Designing a minibinder for a glycine N-acyltransferase-like protein

This site on a glycine N-acyltransferase-like protein from Amniota poses a mixed chemical problem. Its strand edges offer backbone hydrogen bonds, while the surrounding helices and loops interleave greasy patches with polar and charged groups. A binder has to cover the former without leaving the latter short of partners.

Target sequence: MLVLSCSSKLLALEKILKNHFPESLKVYGAVMNINRGNPFQKEVVLDSWPDFKAIITRRQREAEADYLDHYTNAYAVFYKDVRAYQQLLEEQDVINWDQVFQIQGLQTELYDASRAVACSKQLDVKLASFKAVHFPPISSLPDSSFLYVNPALHLGKDLLLI

Starting binder, 94 residues: MKPIIYIYLFFFNEEELSEEEFELIALGSVMRDNLHSFVEKFIRENGKKISAEELWELYLEKYEEDIKKIFPNEEFLKKALEIFKKEIIEIYNQ

Modelled complex:
């Protein structure tokens, strides 16, 4: 794995990810946060640079204070090759497997690929699915126009697929 | 407690969205994770001992300055905060 900490590379990554919308959306949001003061204390892990095939954004290890909080213990994922993602997911010290956490992304293989690795570690997996709402042009922004993601079940509640 | 892995799969209806609109969705998504963390942590540690409106004021006290750095302009920030205030009330009152 490679932890991408150079500000010029992180700015370049932000531009590259725009070419991969919508699939890169969760990783893009994390990278924007990193590049704008990093208030949510995230970092970028990838397989190689600049020719990456998989990216995971994660909470910085020194910021992981609550092993029960899967919203802060979130791993956003974008990949060009699902096998490269699985390999990165299996690398030592990429994922803290000793906590409650989430893996999040927009790509259809994400669930099966992630579950395969989790099952090999004998861990329980919960799926939650969300539909992103569209909104009108930014210059006219009504109350209902911002991104709403329908919340899904946490800790065994309902799974919403829209 | 038993470790649980949540896999959050987002899907997007095919829409003709501008690059700026996708950027706004990405920002909202990151902020939403933070908001869920804040509310659920507060409930876990304190119960529902204060009003949802009081909880929102605590959220702003802690995060508003950091959130201002992320959003591209003040009018988007204002609208986003209105939306997330409504969401905090919904989460808290469940």
């Amino acid at each position: 794995m490679l932890v991408l900490s150079c500000s010029s590379k992180l700015l370049a990554l932000e531009k590259i990810l725009k070419n991969h919308f919508p699939e890169s959306l969760k990783v893009y949001g994390a990278v924007m946060n990193i590049n704008r003061g990093n208030p949510f204390q995230k970092e970028v892990v990838l397989d190689s640079w600049p020719d990456f095939k998989a990216i995971i954004t994660r909470r910085q290890r020194e910021a992981e204070a609550d092993y029960l909080d899967h919203y802060t213990n979130a791993y956003a994922v974008f990949y060009k090759d699902v096998r490269a993602y699985q390999q990165l997911l299996e690398e030592q010290d990429v994922i803290n497997w000793d906590q409650v956490f989430q893996i999040q992304g927009l790509q259809t293989e994400l669930y099966d690929a992630s579950r395969a690795v989790a099952c090999s570690k004998q861990l329980d997996v919960k799926l939650a699915s969300f539909k992103a709402v569209h909104f009108p042009p930014i210059s006219s922004l009504p109350d209902s126009s911002f991104l709403y993601v329908n919340p899904a079940l946490h800790l065994g509640k309902d799974l919403l697929l829209i | 407690m038993k470790p649980i892995i949540y896999i959050y799969l987002f899907f997007f209806n095919e829409e003709e969205l501008s690059e700026e609109e996708f950027e706004l969705i990405a920002l909202g998504s990151v902020m939403r994770d933070n908001l869920h963390s804040f509310v659920e942590k507060f409930i876990r540690e304190n119960g529902k001992k204060i009003s949802a409106e009081e909880l929102w004021e605590l959220y702003l006290e802690k995060y508003e300055e950091d959130i201002k750095k992320i959003f591209p302009n003040e009018e988007f920030l204002k609208k986003a905060l209105e939306i997330f205030k409504k969401e905090i009330i919904e989460i808290y009152n469940q």

The binder's strand pairs with target strands on both sides, and its first helix lies across neighboring helix and loop residues. All structures here are computed models, and all outcomes are predictions drawn from them, not measurements. Each round starts from the best design so far and is compared with it. Swaps always refer to the binder.

1. M1S+E15N comes out level in the prediction. Both loop positions let go of the target, M1 of L68 and E15 of H134, which suggests that neither contact contributes much. The starting design stays.

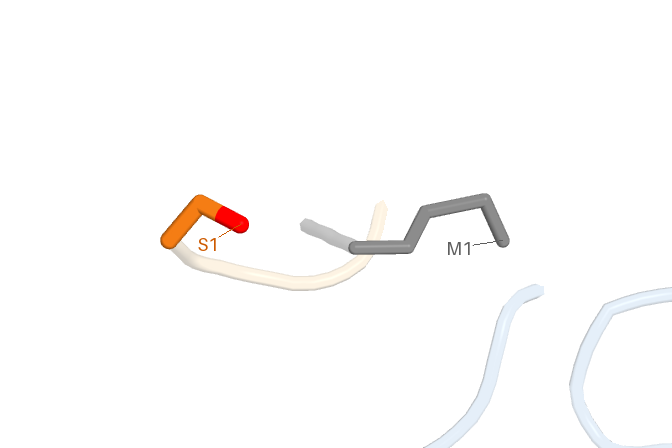
M1S, with the old binder laid onto the new pose, the old side chain gray and the new orange; target residues, otherwise blue, are too distant to draw. In every panel, a dashed line is a polar contact in that particular model; the text goes by what most predictions agree on, which may be fewer bonds.

2. F11K+E19K+I25E is inferior by the score. On the strand, K11 keeps the backbone bonds but stops packing on target K131. In the first helix, K19 gives up a salt bridge to target K18, and E25 only grazes target L25, where isoleucine packed. The pose shifts. Replacing hydrophobic contacts with charges may be the cost, though no swap is isolated.

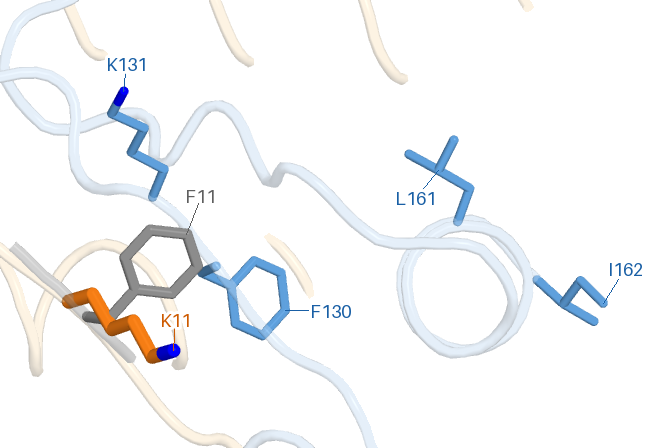
F11K beside target F130, K131, L161 and I162.

3. With G28S+I70L, the prediction hardly moves, and neither swap is kept. S28 merely brushes target F146. In the second helix, L70 retains target P39 but trades F40 and a backbone hydrogen bond to R36 for packing on target N33 and R36, apparently a fair exchange.

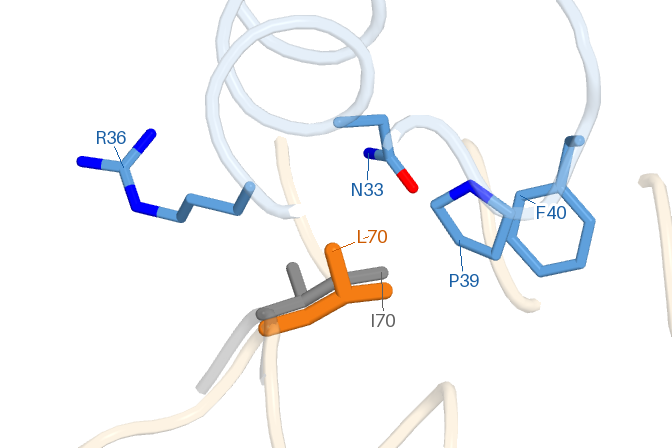
I70L with target N33, R36, P39 and F40.

4. I7Q+E19D+N34M comes out behind. The strand's I7 sits among target L110, Y111, S114, V125 and L127. Glutamine instead hydrogen-bonds to target backbone, and the pose shifts, moving this position's strand partners from K126 and A128 to A128 and F130. D19 also loses the salt bridge to target K18, while M34 adds target T72. A polar amide probably suits the largely hydrophobic pocket poorly.

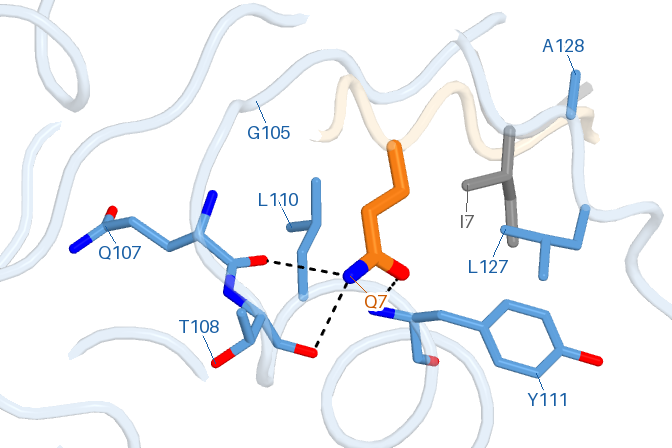
I7Q, with the old binder laid onto the new pose, near target Q107, T108, L110, Y111 and L127.

5. The prediction puts I25R+L27W+S29E behind. All three lie in the first helix. R25 keeps target L25 and adds A132, V133 and F135, W27 stays on target M32, and E29 gains a salt bridge to target K26. These seemingly favorable contacts do not explain the result.

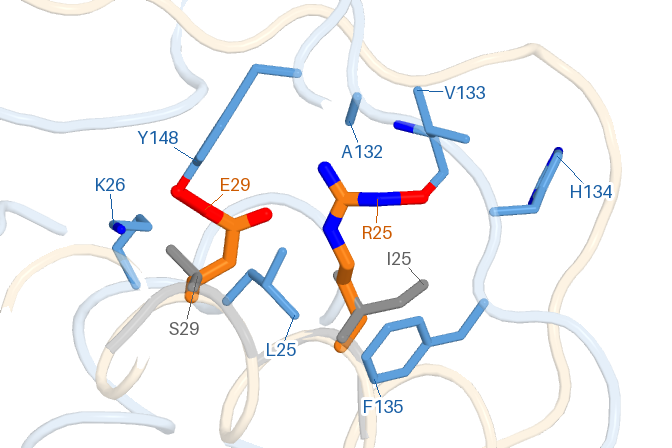
I25R and S29E with target L25, K26, A132, V133 and F135.

6. E40D+K69R scores about the same and is not kept. The shorter D40 largely withdraws from target Y71, while R69 settles against target R36, which lysine scarcely reached. These helix changes may offset each other, or both may matter little.

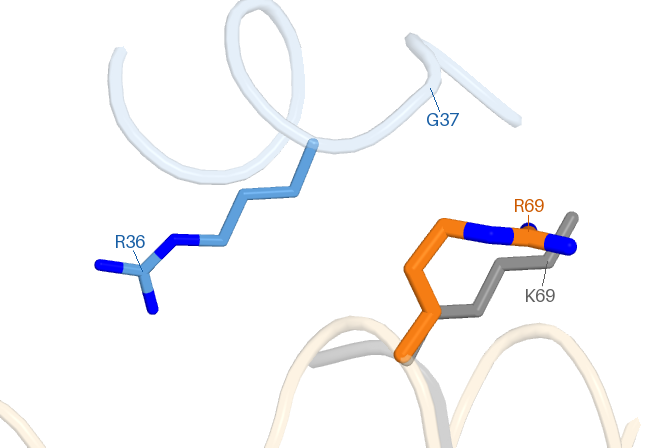
K69R next to target R36 and G37.

7. Y6N+I70N falls behind in the prediction. N6 preserves the strand pairing and contact with target Q102, but loses the ring's packing on H70, V100 and K126. N70 leaves target P39 and F40 and hydrogen-bonds to target N33, and the pose shifts. Since leucine at 70 was tolerated, lost nonpolar surface at either position is a plausible cause.

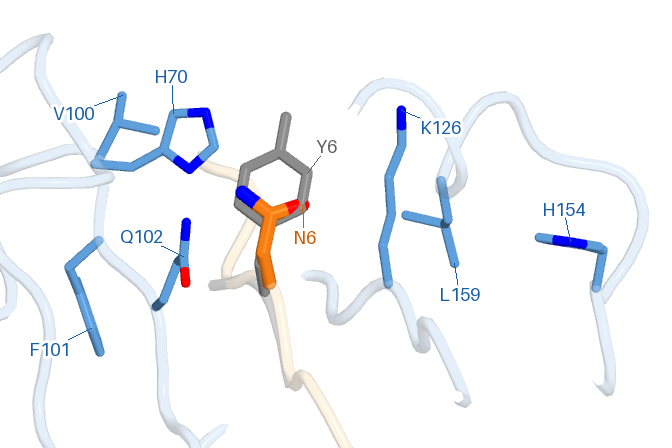
Y6N among target H70, V100, F101, Q102 and K126.

8. L24F+D33N comes out ahead and becomes the best design so far. In the first helix, binder D33 hydrogen-bonded to target Q104. Asparagine instead bonds to target Q102 and the backbone of Y71, and rests against Y71. An amide can donate hydrogen bonds as well as accept them, which may suit this polar patch. Position 24 has no steady target contact before or after, but its share cannot be separated.

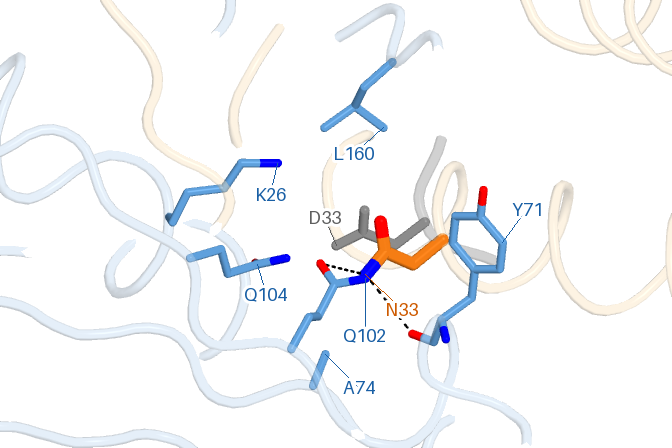
D33N with target K26, Y71, Q102 and Q104.

9. By the score, Y8H+E20W+F24D is inferior. H8 keeps the strand pairing and hydrogen-bonds to target Q102, but loses H70 and Q104. In the helix, W20 skims target S139 and D24 meets target I138, while the salt bridge from E19 to target K18 disappears. Any of these changes could contribute.

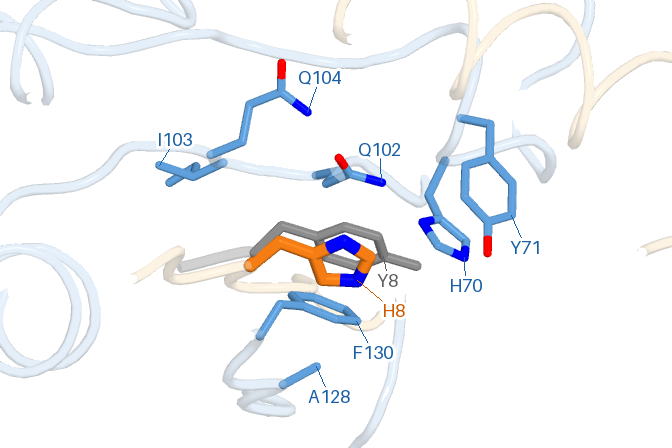
Y8H amid target H70, Q102, Q104, A128 and F130.

10. I4K+L17F+G28S is superior by the score, and all three swaps carry forward. On the strand, K4 leaves target K126, hydrogen-bonds to the backbone of W97 and lies along D98, Q99, V100 and L123. In the loop, where leucine had no lasting contact, F17 covers target A132, V133, H134 and F146. S28 makes no steady contact, so the new ring and the lysine are the likelier contributors.

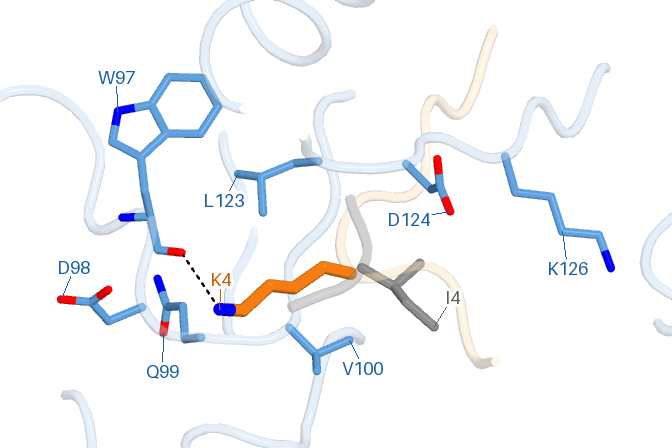
I4K near target W97, D98, Q99, V100, L123 and K126.

11. E21K+K69R leaves the prediction essentially unchanged and is dropped. K21 reaches target F146, where glutamate only brushed H134 and S145. R69 remains on the fringe of target R36. Neither helix position forms a salt bridge, which may be why the changes matter so little.

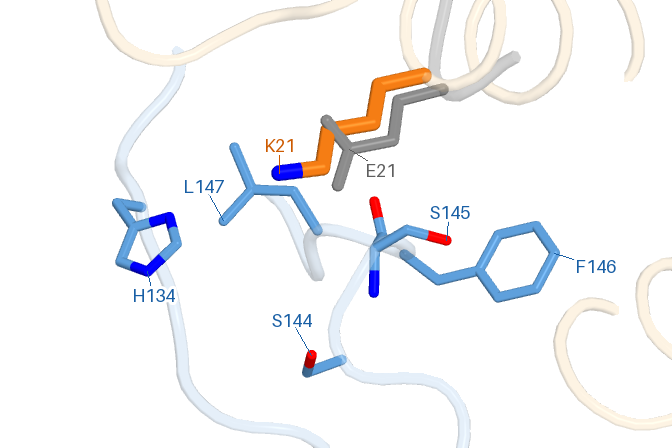
E21K beside target H134, S145 and F146.

12. F11M+F17G+E23M lands behind in the prediction. M11 holds the backbone pairing but loses target K131. Glycine strips away the loop's aromatic packing, and M23 exchanges a salt bridge to target K18 and a hydrogen bond to Y28 for contact with M32. Losing the F17 ring is a plausible cause, consistent with round 10, though all three swaps give something up.

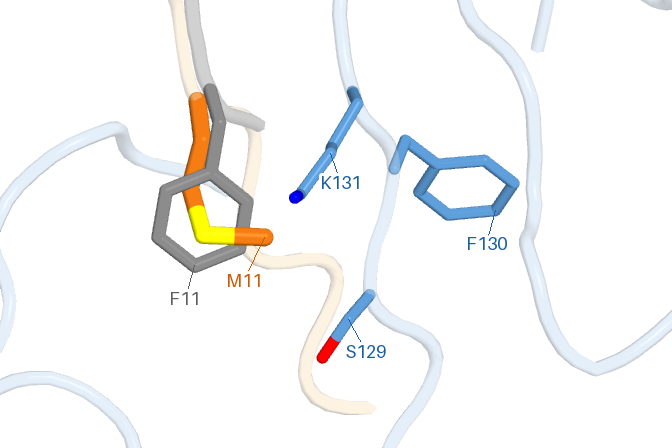
F11M alongside target S129, F130 and K131.

13. E19K+N33Q+K79R roughly ties with the best design so far, which stays. K19 again loses the salt bridge to target K18, suggesting that this bridge is dispensable. Q33 moves its hydrogen bond from the backbone of target Y71 to that of I162, and R79 in the third helix remains peripheral.

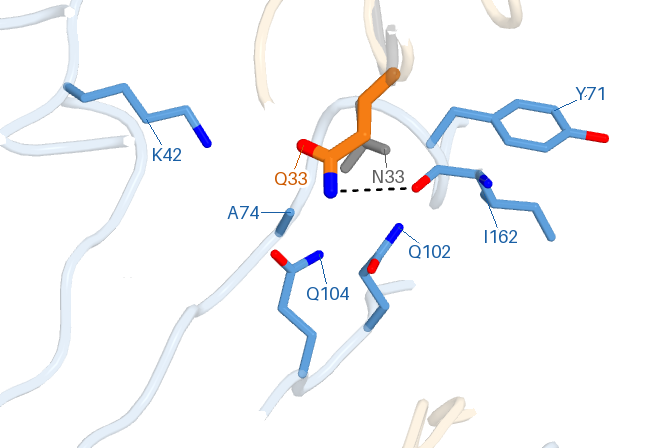
Binder N33Q with target Y71, Q102, Q104 and I162.

14. For E16Y+N33S the score is level, and neither is adopted. Y16 keeps the loop's backbone hydrogen bond to target H134, which needs no particular side chain. S33 loses the bond to target Y71, so that bond alone probably does not explain round 8.

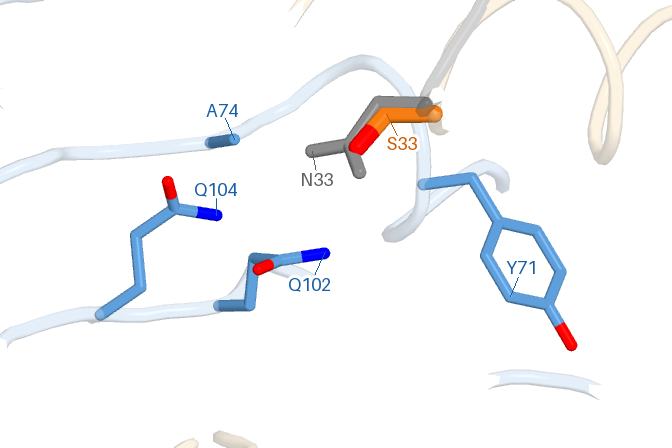
Binder N33S with target Y71, A74, Q102 and Q104.

15. F12I+V30P+M31V moves ahead in the prediction and is carried forward. In the loop, I12 keeps target L106 and A132 but releases L25. P30 shifts from target A30 to G29 while retaining N33 and F40, and V31 touches F40 as methionine did. Proline often bends a helix and might adjust the fit here, but these modest contact changes do not clearly explain the gain.

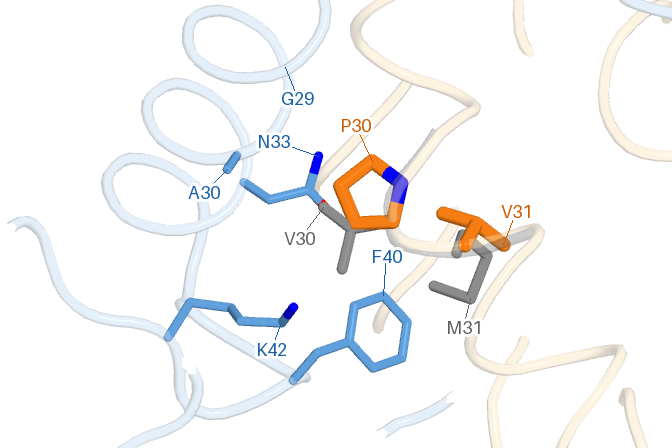
V30P and M31V facing target G29, A30, N33, F40 and K42.

16. Y8K+A26G makes no clear difference to the score and is not kept. K8 loses target H70 but preserves the strand pairing and packing on Q102, Q104 and F130, perhaps through its long hydrocarbon stem. G26 gives up most of alanine's contact with target L25 and Y28. Losing H70 is therefore unlikely to account for round 9 by itself.

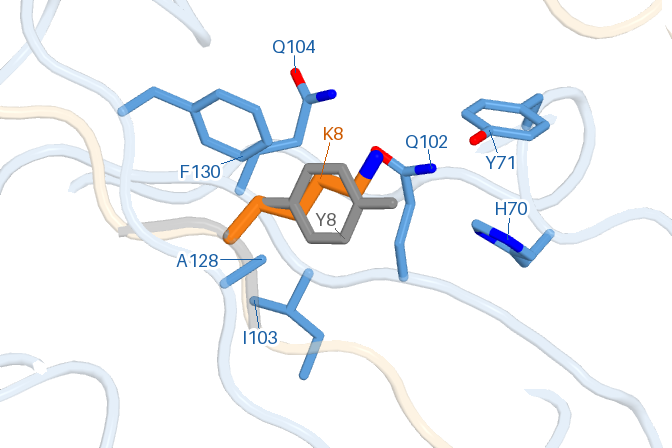
Y8K amid target H70, Q102, Q104, A128 and F130.

The best design overall comes from round 15 and carries I4K+F12I+L17F+L24F+G28S+V30P+M31V+D33N. It comes out far ahead of the start in the prediction, with a confidently modeled interface.

Final binder: MKPKIYIYLFFINEEEFSEEEFEFIALSSPVRNNLHSFVEKFIRENGKKISAEELWELYLEKYEEDIKKIFPNEEFLKKALEIFKKEIIEIYNQ

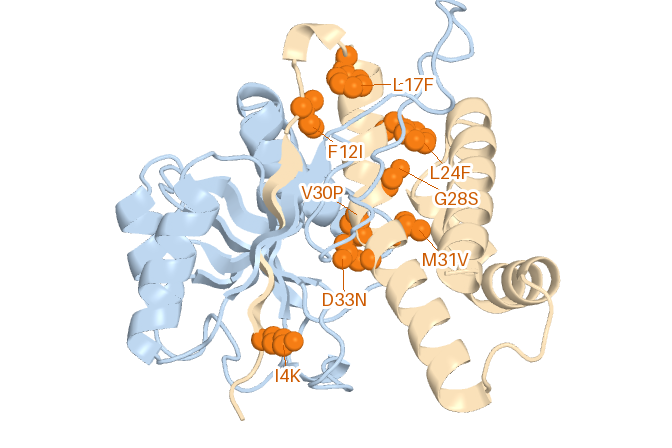
The whole final complex, with the target pale blue, the binder pale orange and side chains that differ from the start as orange spheres.

The predictions favor a binder whose strand, positions 4 to 11, pairs with the target along both edges. They prefer hydrophobic I7 in the pocket by target L110, Y111 and L127, and aromatic Y6 and F11, while position 8 accepts lysine as well as tyrosine. Beyond the strand, they favor an aromatic ring at 17 against target A132 to H134, compact nonpolar residues at 30 and 31 over target F40, a neutral polar side chain at 33, and isoleucine or leucine at 70 beside target P39.

Because the swaps came in groups, these preferences are inferences. On that evidence, avoid polar amides at binder positions 6, 7 and 70, glycine at 17 and charges at 25, and do not expect an extra salt bridge to guarantee stronger predicted binding.